# Substitutions at the interface of a nanobody designed against a MafI family immunity protein

The starting design is a 113-residue nanobody (VHH) that sits against helices and adjoining loops of a MafI family immunity protein from Suttonella indologenes. Every structure and binding outcome described here is computed, and none is measured.

Target sequence, possibly one domain of the protein: MMIARIVRNLKIKNKLLFIFDKYKEQFSKTDLPYFINDEIELVEYGEYAIALENFCSNLYEFNVKIFQEDLEIIKECATLMKLKEETWNFIETI

Starting design: QVQLQESGGGLVQPGGSLRLSCAASGTTDPLRARGWYRQAPGKERELVASINRFGRTYYAESVEGRFTISRDNVKNTLYLQMNSLKPEDTAMYYCRDYRTDSWGQGTQVTVSS

Structure prediction before any mutation:
């Protein structure tokens, strides 16, 4: 049980960092208080749910569309963290 | 278009309190990220506080612990409760809707001893 939780958390962490890094330049020109670097820092401190929620909110507020494969990664992370579909169901894809 | 109207500014002594309101119209989405900014004469407009879709808040270091941002989703209204006001809080306060980059016309807050 403990080893499975560690593997799950590492999987979530790696997937979030991949997605955040992939899209970070889309947010580099904003003055939002939640710059993508702040979400990356949240992931490094283990605040995965907050980081994902903030990232999804920023996608909406800046009209950023993502690839379908990346949305599937977000859904997988949300499912692993037992987050509601409202976390991501407003995200638009390319 | 989102239309924003601030109110609640005024003249107050140091240590006093004010509550700003920002009524929004032209949208049916009460969860839109919005924020409060301020601009003092001769200074750049600065972020004071914001709240995102999920209720996560941010505060500028200069106001943390003294100001509280909140929202009423039914009235589509954003609030800024300002306690322990200081002369350096004197500024025109604006609210902003991030998705449309819309700004209100502002409400003046003056803290004078």
């Amino acid at each position: 049980m403990m080893i499975a939780r560690i593997v799950r958390n590492l999987k979530i962490k790696n997937k979030l960092l991949f997605i955040f890094d992939k899209y970070k330049e889309q947010f580099s020109k904003t003055d939002l208080p939640y710059f993508i670097n702040d979400e990356i820092e949240l992931v490094e401190y283990g605040e995965y749910a907050i980081a994902l929620e903030n990232f999804c909110s920023n996608l909406y507020e800046f009209n950023v569309k993502i690839f379908q494969e990346d949305l599937e990664i977000i859904k997988e992370c949300a499912t692993l963290m037992k987050l509601k579909e409202e976390t991501w169901n407003f995200i638009e894809t390319i | 278009q989102v239309q924003l109207q601030e109110s609640g500014g005024g003249l107050v002594q140091p240590g006093g309190s004010l509550r700003l309101s920002c009524a929004a119209s032209g949208t049916t989405d009460p969860l839109r990220a919005r924020g409060w900014y301020r601009q003092a004469p001769g200074k750049e407009r600065e972020l004071v506080a914001s709240i995102n879709r999920f209720g996560r808040t941010y505060y500028a270091e200069s106001v943390e612990g003294r100001f509280t941002i909140s929202r009423d989703n039914v009235k589509n209204t954003l609030y800024l409760q300002m306690n322990s006001l200081k002369p350096e809080d004197t500024a025109m306060y604006y609210c902003r809707d991030y998705r449309t980059d819309s700004w209100g016309q502002g409400t003046q807050v003056t803290v004078s001893s």

Numbering is sequential along each chain and follows no antibody scheme. The binder's CDR2 lies along the target helix bearing I50, E53, N54 and S57, and also reaches target P33, Y34, T87 and F90. CDR1 and CDR3 converge on target Y60 and E61, while binder R96 forms a salt bridge with target D31. Each mutant is built on, and compared with, the baseline, meaning the best design so far.

## CDR2 and CDR3 hydrogen bonds

On this prediction, T57W makes binding essentially no different. Binder T57 hydrogen-bonds through its backbone to target Y34, whereas tryptophan finds no lasting partner, and binder Y58 loses its packing against target P33. The contacts do not explain why these losses cost so little. The starting design remains the baseline.

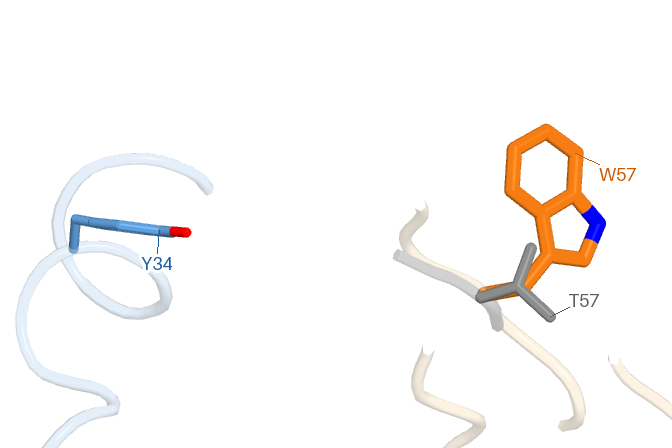
T57W beside target Y34, with the old side chain in gray, the new one in orange and the target in blue. Only one of the repeated predictions is pictured each time, with dashes for its possible hydrogen bonds; the discussion ignores those that don't recur across predictions.

The R99N form of the binder is predicted to grip the target more tightly. Binder R99 rests against target Y60 and E61, with hydrogen bonds to the Y60 backbone, to N63 and, through its own backbone, to E61. Asparagine keeps all of these and adds a bond to the E61 backbone. Its short amide can both donate and accept hydrogen bonds, which plausibly suits this stretch of exposed main chain. R99N enters the baseline.

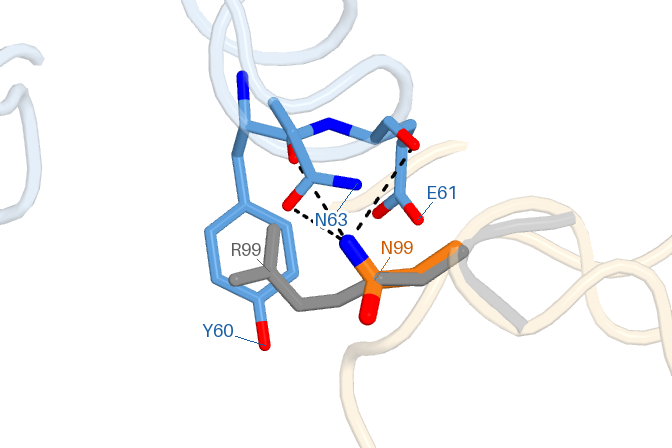
R99N with target Y60, E61 and N63.

If N52I is applied, binding is expected to go down. Binder N52 hydrogen-bonds to target N54 and lies against Y34 and S57, but isoleucine only grazes target L32 and N58. The binder shifts, bringing its Y37 to target D31 and its S50 to target L32, while its D29 loses target Y60 and its R53 loses target S57 and F90. The amide probably helps hold CDR2 in register, and N52 stays.

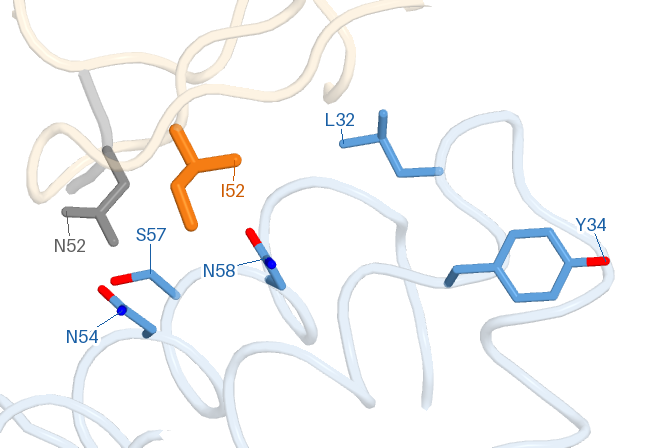
N52I with target L32, Y34, N54, S57 and N58.

For the N52H mutant, predicted affinity is sharply down. The asparagine's contacts with target Y34, N54 and S57 give way to a complex that cannot be modelled with confidence. Histidine can form hydrogen bonds, so polarity appears insufficient here without the size and geometry of asparagine. The baseline is unchanged.

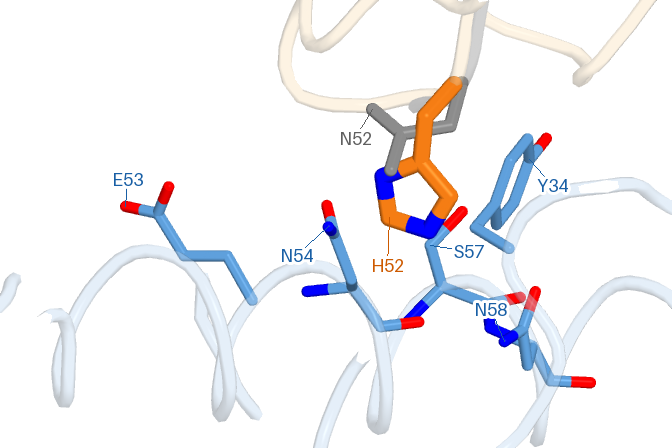
N52H laid onto the baseline pose, with target Y34, E53, N54, S57 and N58.

## Contacts around target Y60 and E61, and the CDR2 aromatics

The binder is changed by R32H and N99Y together, and what follows is a large impairment of predicted binding. In the baseline, binder R32 hydrogen-bonds to target Y60, and binder N99 engages target Y60, E61 and N63. The mutant has no reliable placement. Either ring might disrupt these polar contacts, but their effects cannot be separated, and neither is kept.

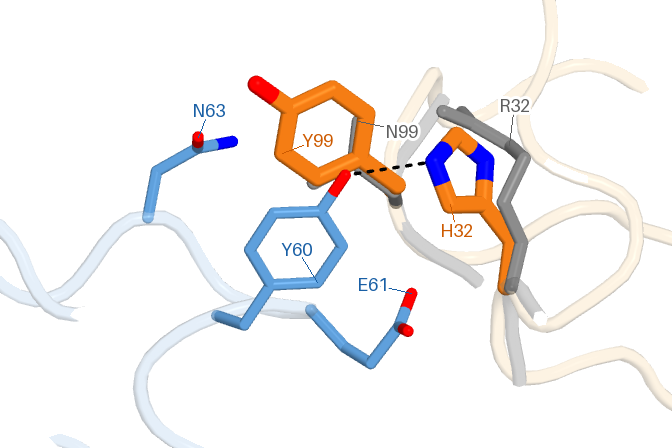
R32H and N99Y with target Y60, E61 and N63.

The Y58N mutant is assessed next, and its modelled binding is far weaker than the baseline's. Binder Y58 lies against target P33, and with asparagine the docking becomes uncertain. Aromatic rings pack well against proline, so a small amide may offer too little surface in its place. Y58 is retained.

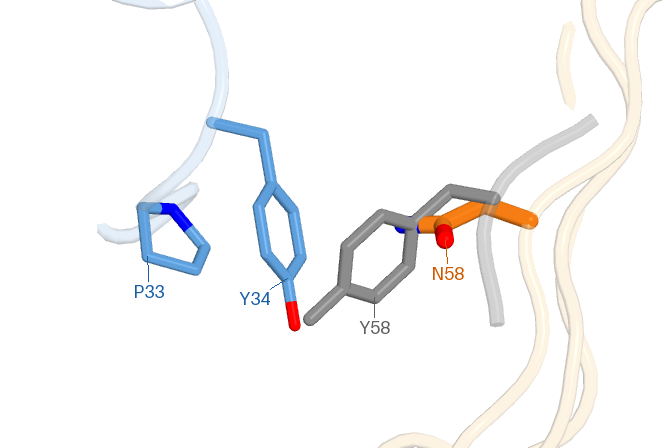
Y58N with target P33 and Y34.

As predicted here, L31A with F54I would make binding much weaker. Binder L31 only brushes target E61, whereas binder F54 nestles among target E53, S57, T87 and F90. No convincing arrangement emerges for the mutant. Losing a ring that bridges two target segments seems the likelier cause, although the pair does not isolate it. Both substitutions are discarded.

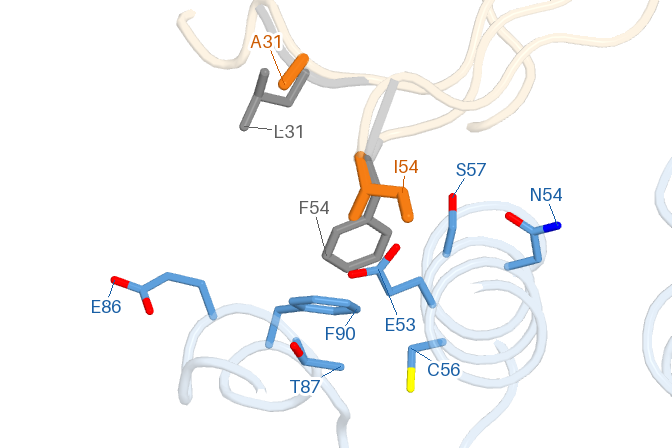
L31A and F54I laid onto the baseline pose, with target residues including E53, S57, T87 and F90.

The N99S form is computed to hold the target far less tightly. Binder N99 bonds to the backbone of target Y60 and E61 and to N63, while the serine mutant has no well-defined position on the target. Since both arginine and asparagine support this network, serine may be too short, or have too few polar atoms, to span it. N99 stays.

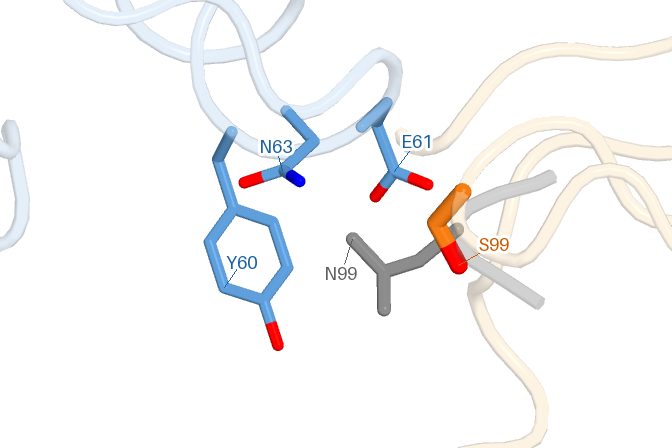
N99S with target Y60, E61 and N63.

With A33P applied, binding is expected to fall steeply. Binder A33 touches target E61 and hydrogen-bonds to it through the backbone, and the proline mutant cannot be placed reliably. Proline lacks a backbone NH and restricts the main chain, so it may break that bond or distort the end of CDR1. It is not carried forward.

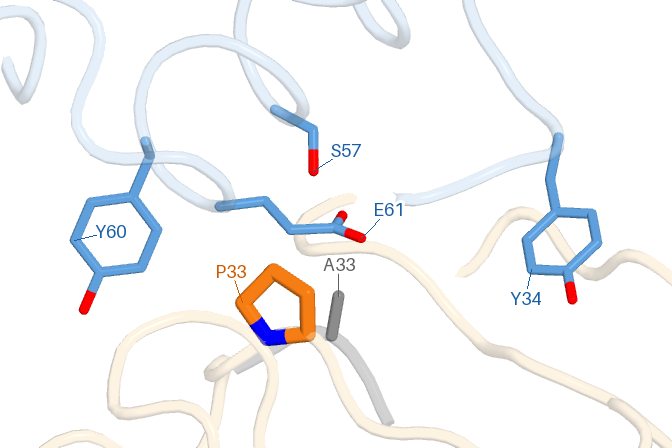
A33P with target Y34, S57, Y60 and E61.

For L31H, predicted affinity is down. Leucine and histidine both make only glancing contact with target E61, but in the mutant, binder N99 no longer rests against target Y60. The cost may therefore be indirect, arising from how CDR1 supports CDR3. The baseline keeps L31.

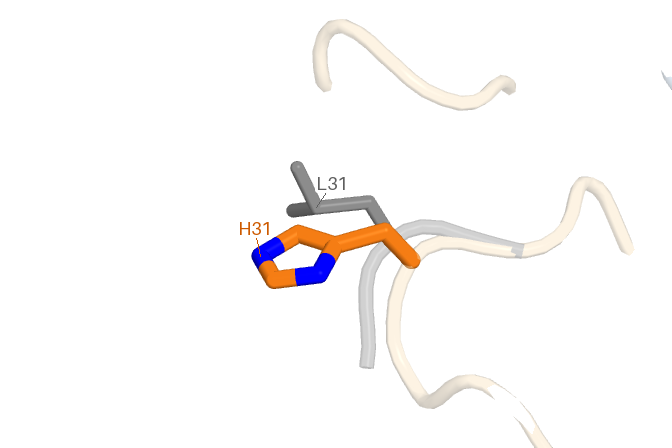
L31H, with no target residue close enough to be drawn.

## The surface from target L32 to F62

The binder is changed by S50K, and the predicted result is enhanced binding. Binder S50 scarcely reaches target P33 and Y34. Lysine extends along target L32 and F35 and forms a salt bridge with E61, suggesting that its hydrocarbon stem and charged tip each find a suitable partner.

Elsewhere, binder R56 gains a hydrogen bond to target N54, and the contacts around target E61 rearrange. That glutamate gains packing from binder Y98 and a backbone-to-backbone bond with binder N99, while losing its packing with N99 and its earlier bonds to the backbones of binder A33 and N99. S50K joins R99N in the baseline.

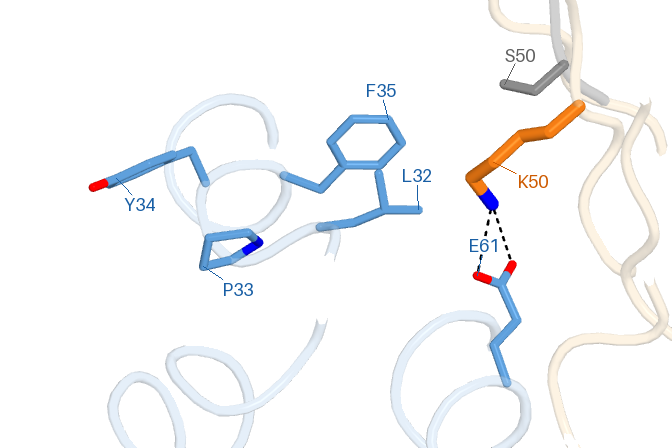
S50K with target L32, P33, Y34, F35 and E61.

For the mutant combining R32W and N52T, computed binding is far weaker than that of the baseline. Binder R32 bonds to target Y60, and binder N52 bonds to target N54 while touching S57. With both replaced, the binding mode is unresolved. The result fits the earlier sensitivity of position 52, but tryptophan could also be responsible. Neither is adopted.

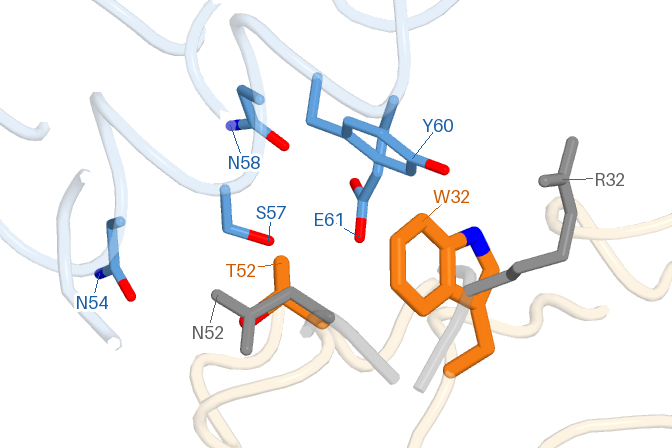
R32W and N52T with target N54, S57, N58, Y60 and E61.

On this prediction, Y98F makes binding stronger. Binder Y98 sits against target L32, E61 and F62. Phenylalanine keeps the L32 and E61 contacts, and binder L47 in the framework now also meets target L32. Removing the hydroxyl may let this partly hydrophobic patch close more snugly. Y98F is carried forward.

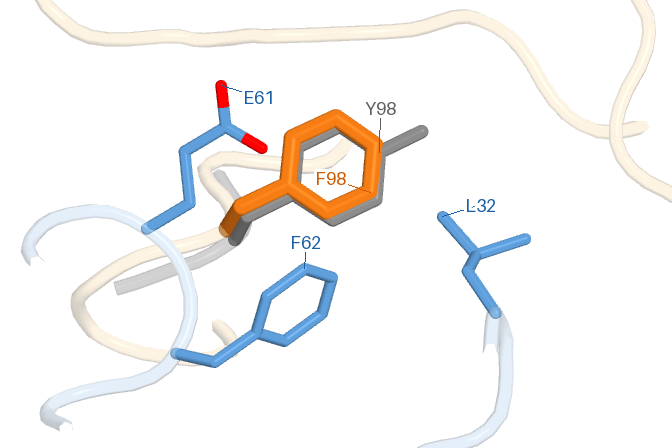
Y98F with target L32, E61 and F62.

## Loop positions near target S57, Y60 and E61

The form carrying A33G and T100S is predicted to grip the target more tightly. Binder A33 is in contact with target E61, which glycine only skims, and neither residue at binder position 100 has a persistent partner on the target. The contacts do not explain the gain, and neither substitution can be credited separately. Both enter the baseline.

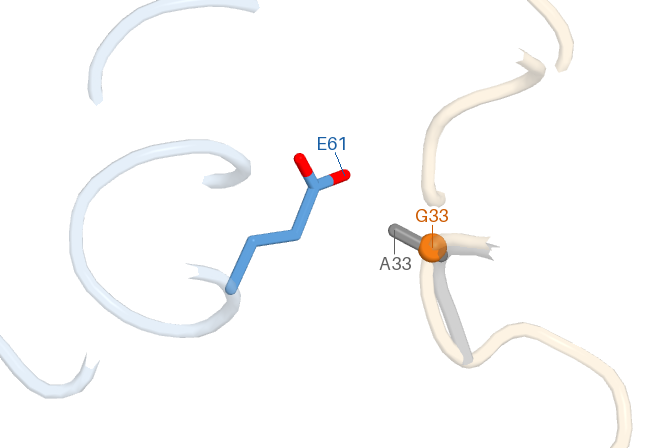
A33G with target E61.

If R53S is introduced, binding is expected to drop. Binder R53 bonds through its backbone to target S57 and leans on target F90. Serine keeps the backbone bond and adds another to S57, but gives up F90. Target Y60 meanwhile loses its hydrogen bond with binder R32 and gains one with binder N99. The new bonds apparently do not make up for these losses, and R53 stays.

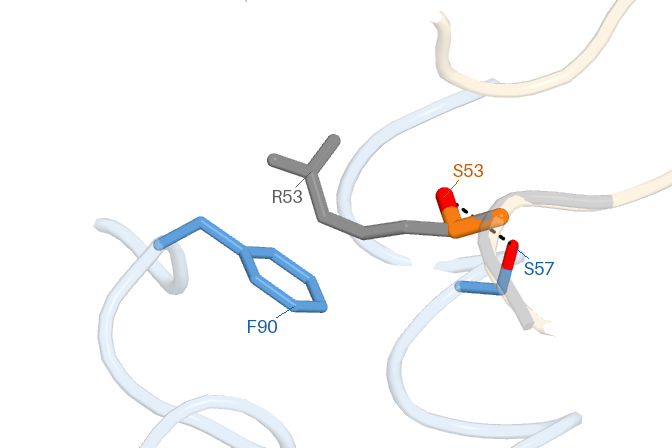
R53S with target S57 and F90.

For R32Y, predicted affinity is sharply down. Binder R32 hydrogen-bonds to target Y60, whereas tyrosine makes no stable contact. Binder K50, R56 and F98 also lose their contacts with target F35, N54 and L32, respectively. In exchange, binder Y37 and L47 settle against target D31, and binder K50 bonds to target N58. Such widespread changes suggest that the arginine helps orient the whole interface, and it is retained.

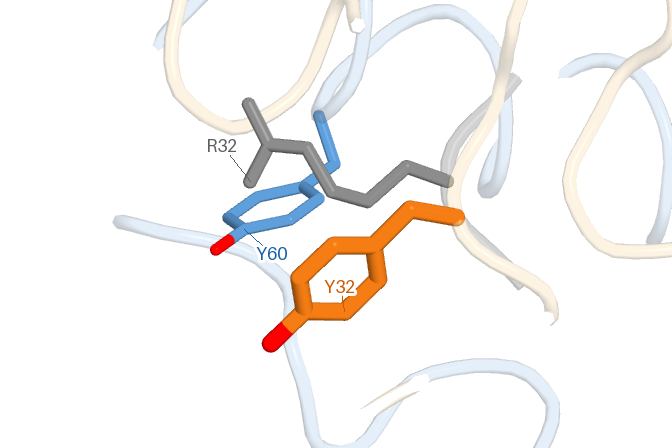
R32Y with target Y60.

## The assembled interface

The best design carries A33G, S50K, Y98F, R99N and T100S. It is predicted to bind far better than the starting design, and its interface is modelled with confidence.

Final design: QVQLQESGGGLVQPGGSLRLSCAASGTTDPLRGRGWYRQAPGKERELVAKINRFGRTYYAESVEGRFTISRDNVKNTLYLQMNSLKPEDTAMYYCRDFNSDSWGQGTQVTVSS

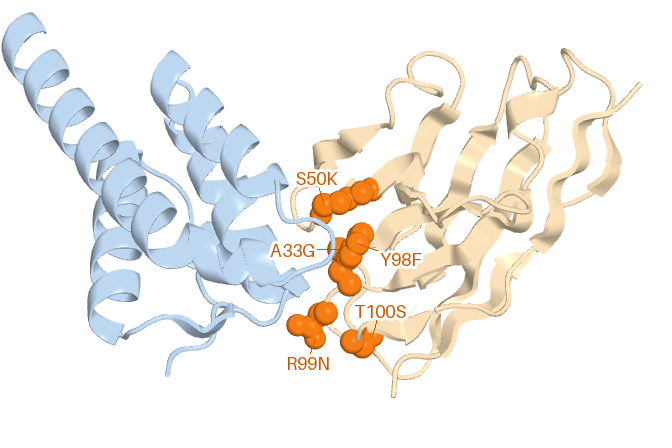
The final complex, with the target in pale blue, the binder in pale orange and the side chains that differ from the start as orange spheres.

The predictions favor a binder that meets the target's central helix and the following loop with closely fitted polar groups. These are asparagine at position 52 for target N54, asparagine at 99 for target Y60, E61 and N63, and arginine at 32 for target Y60. Positive side chains complement the acidic surface: in the final model, binder K50, R56 and R96 pair with target E61, E53 and D31, respectively, although only the lysine is tested by substitution.

Around these contacts, the predictions favor substantial packing surfaces. Binder F54 and the long side chain of R53 cover target F90, binder Y58 now lies on target F35, and phenylalanine is preferred to tyrosine at 98, beside target L32.

They disfavor isoleucine or histidine at binder position 52, serine at 53 or 99, asparagine at 58, tyrosine at 32 and histidine at 31. At position 33, they accommodate alanine or glycine and argue strongly against proline.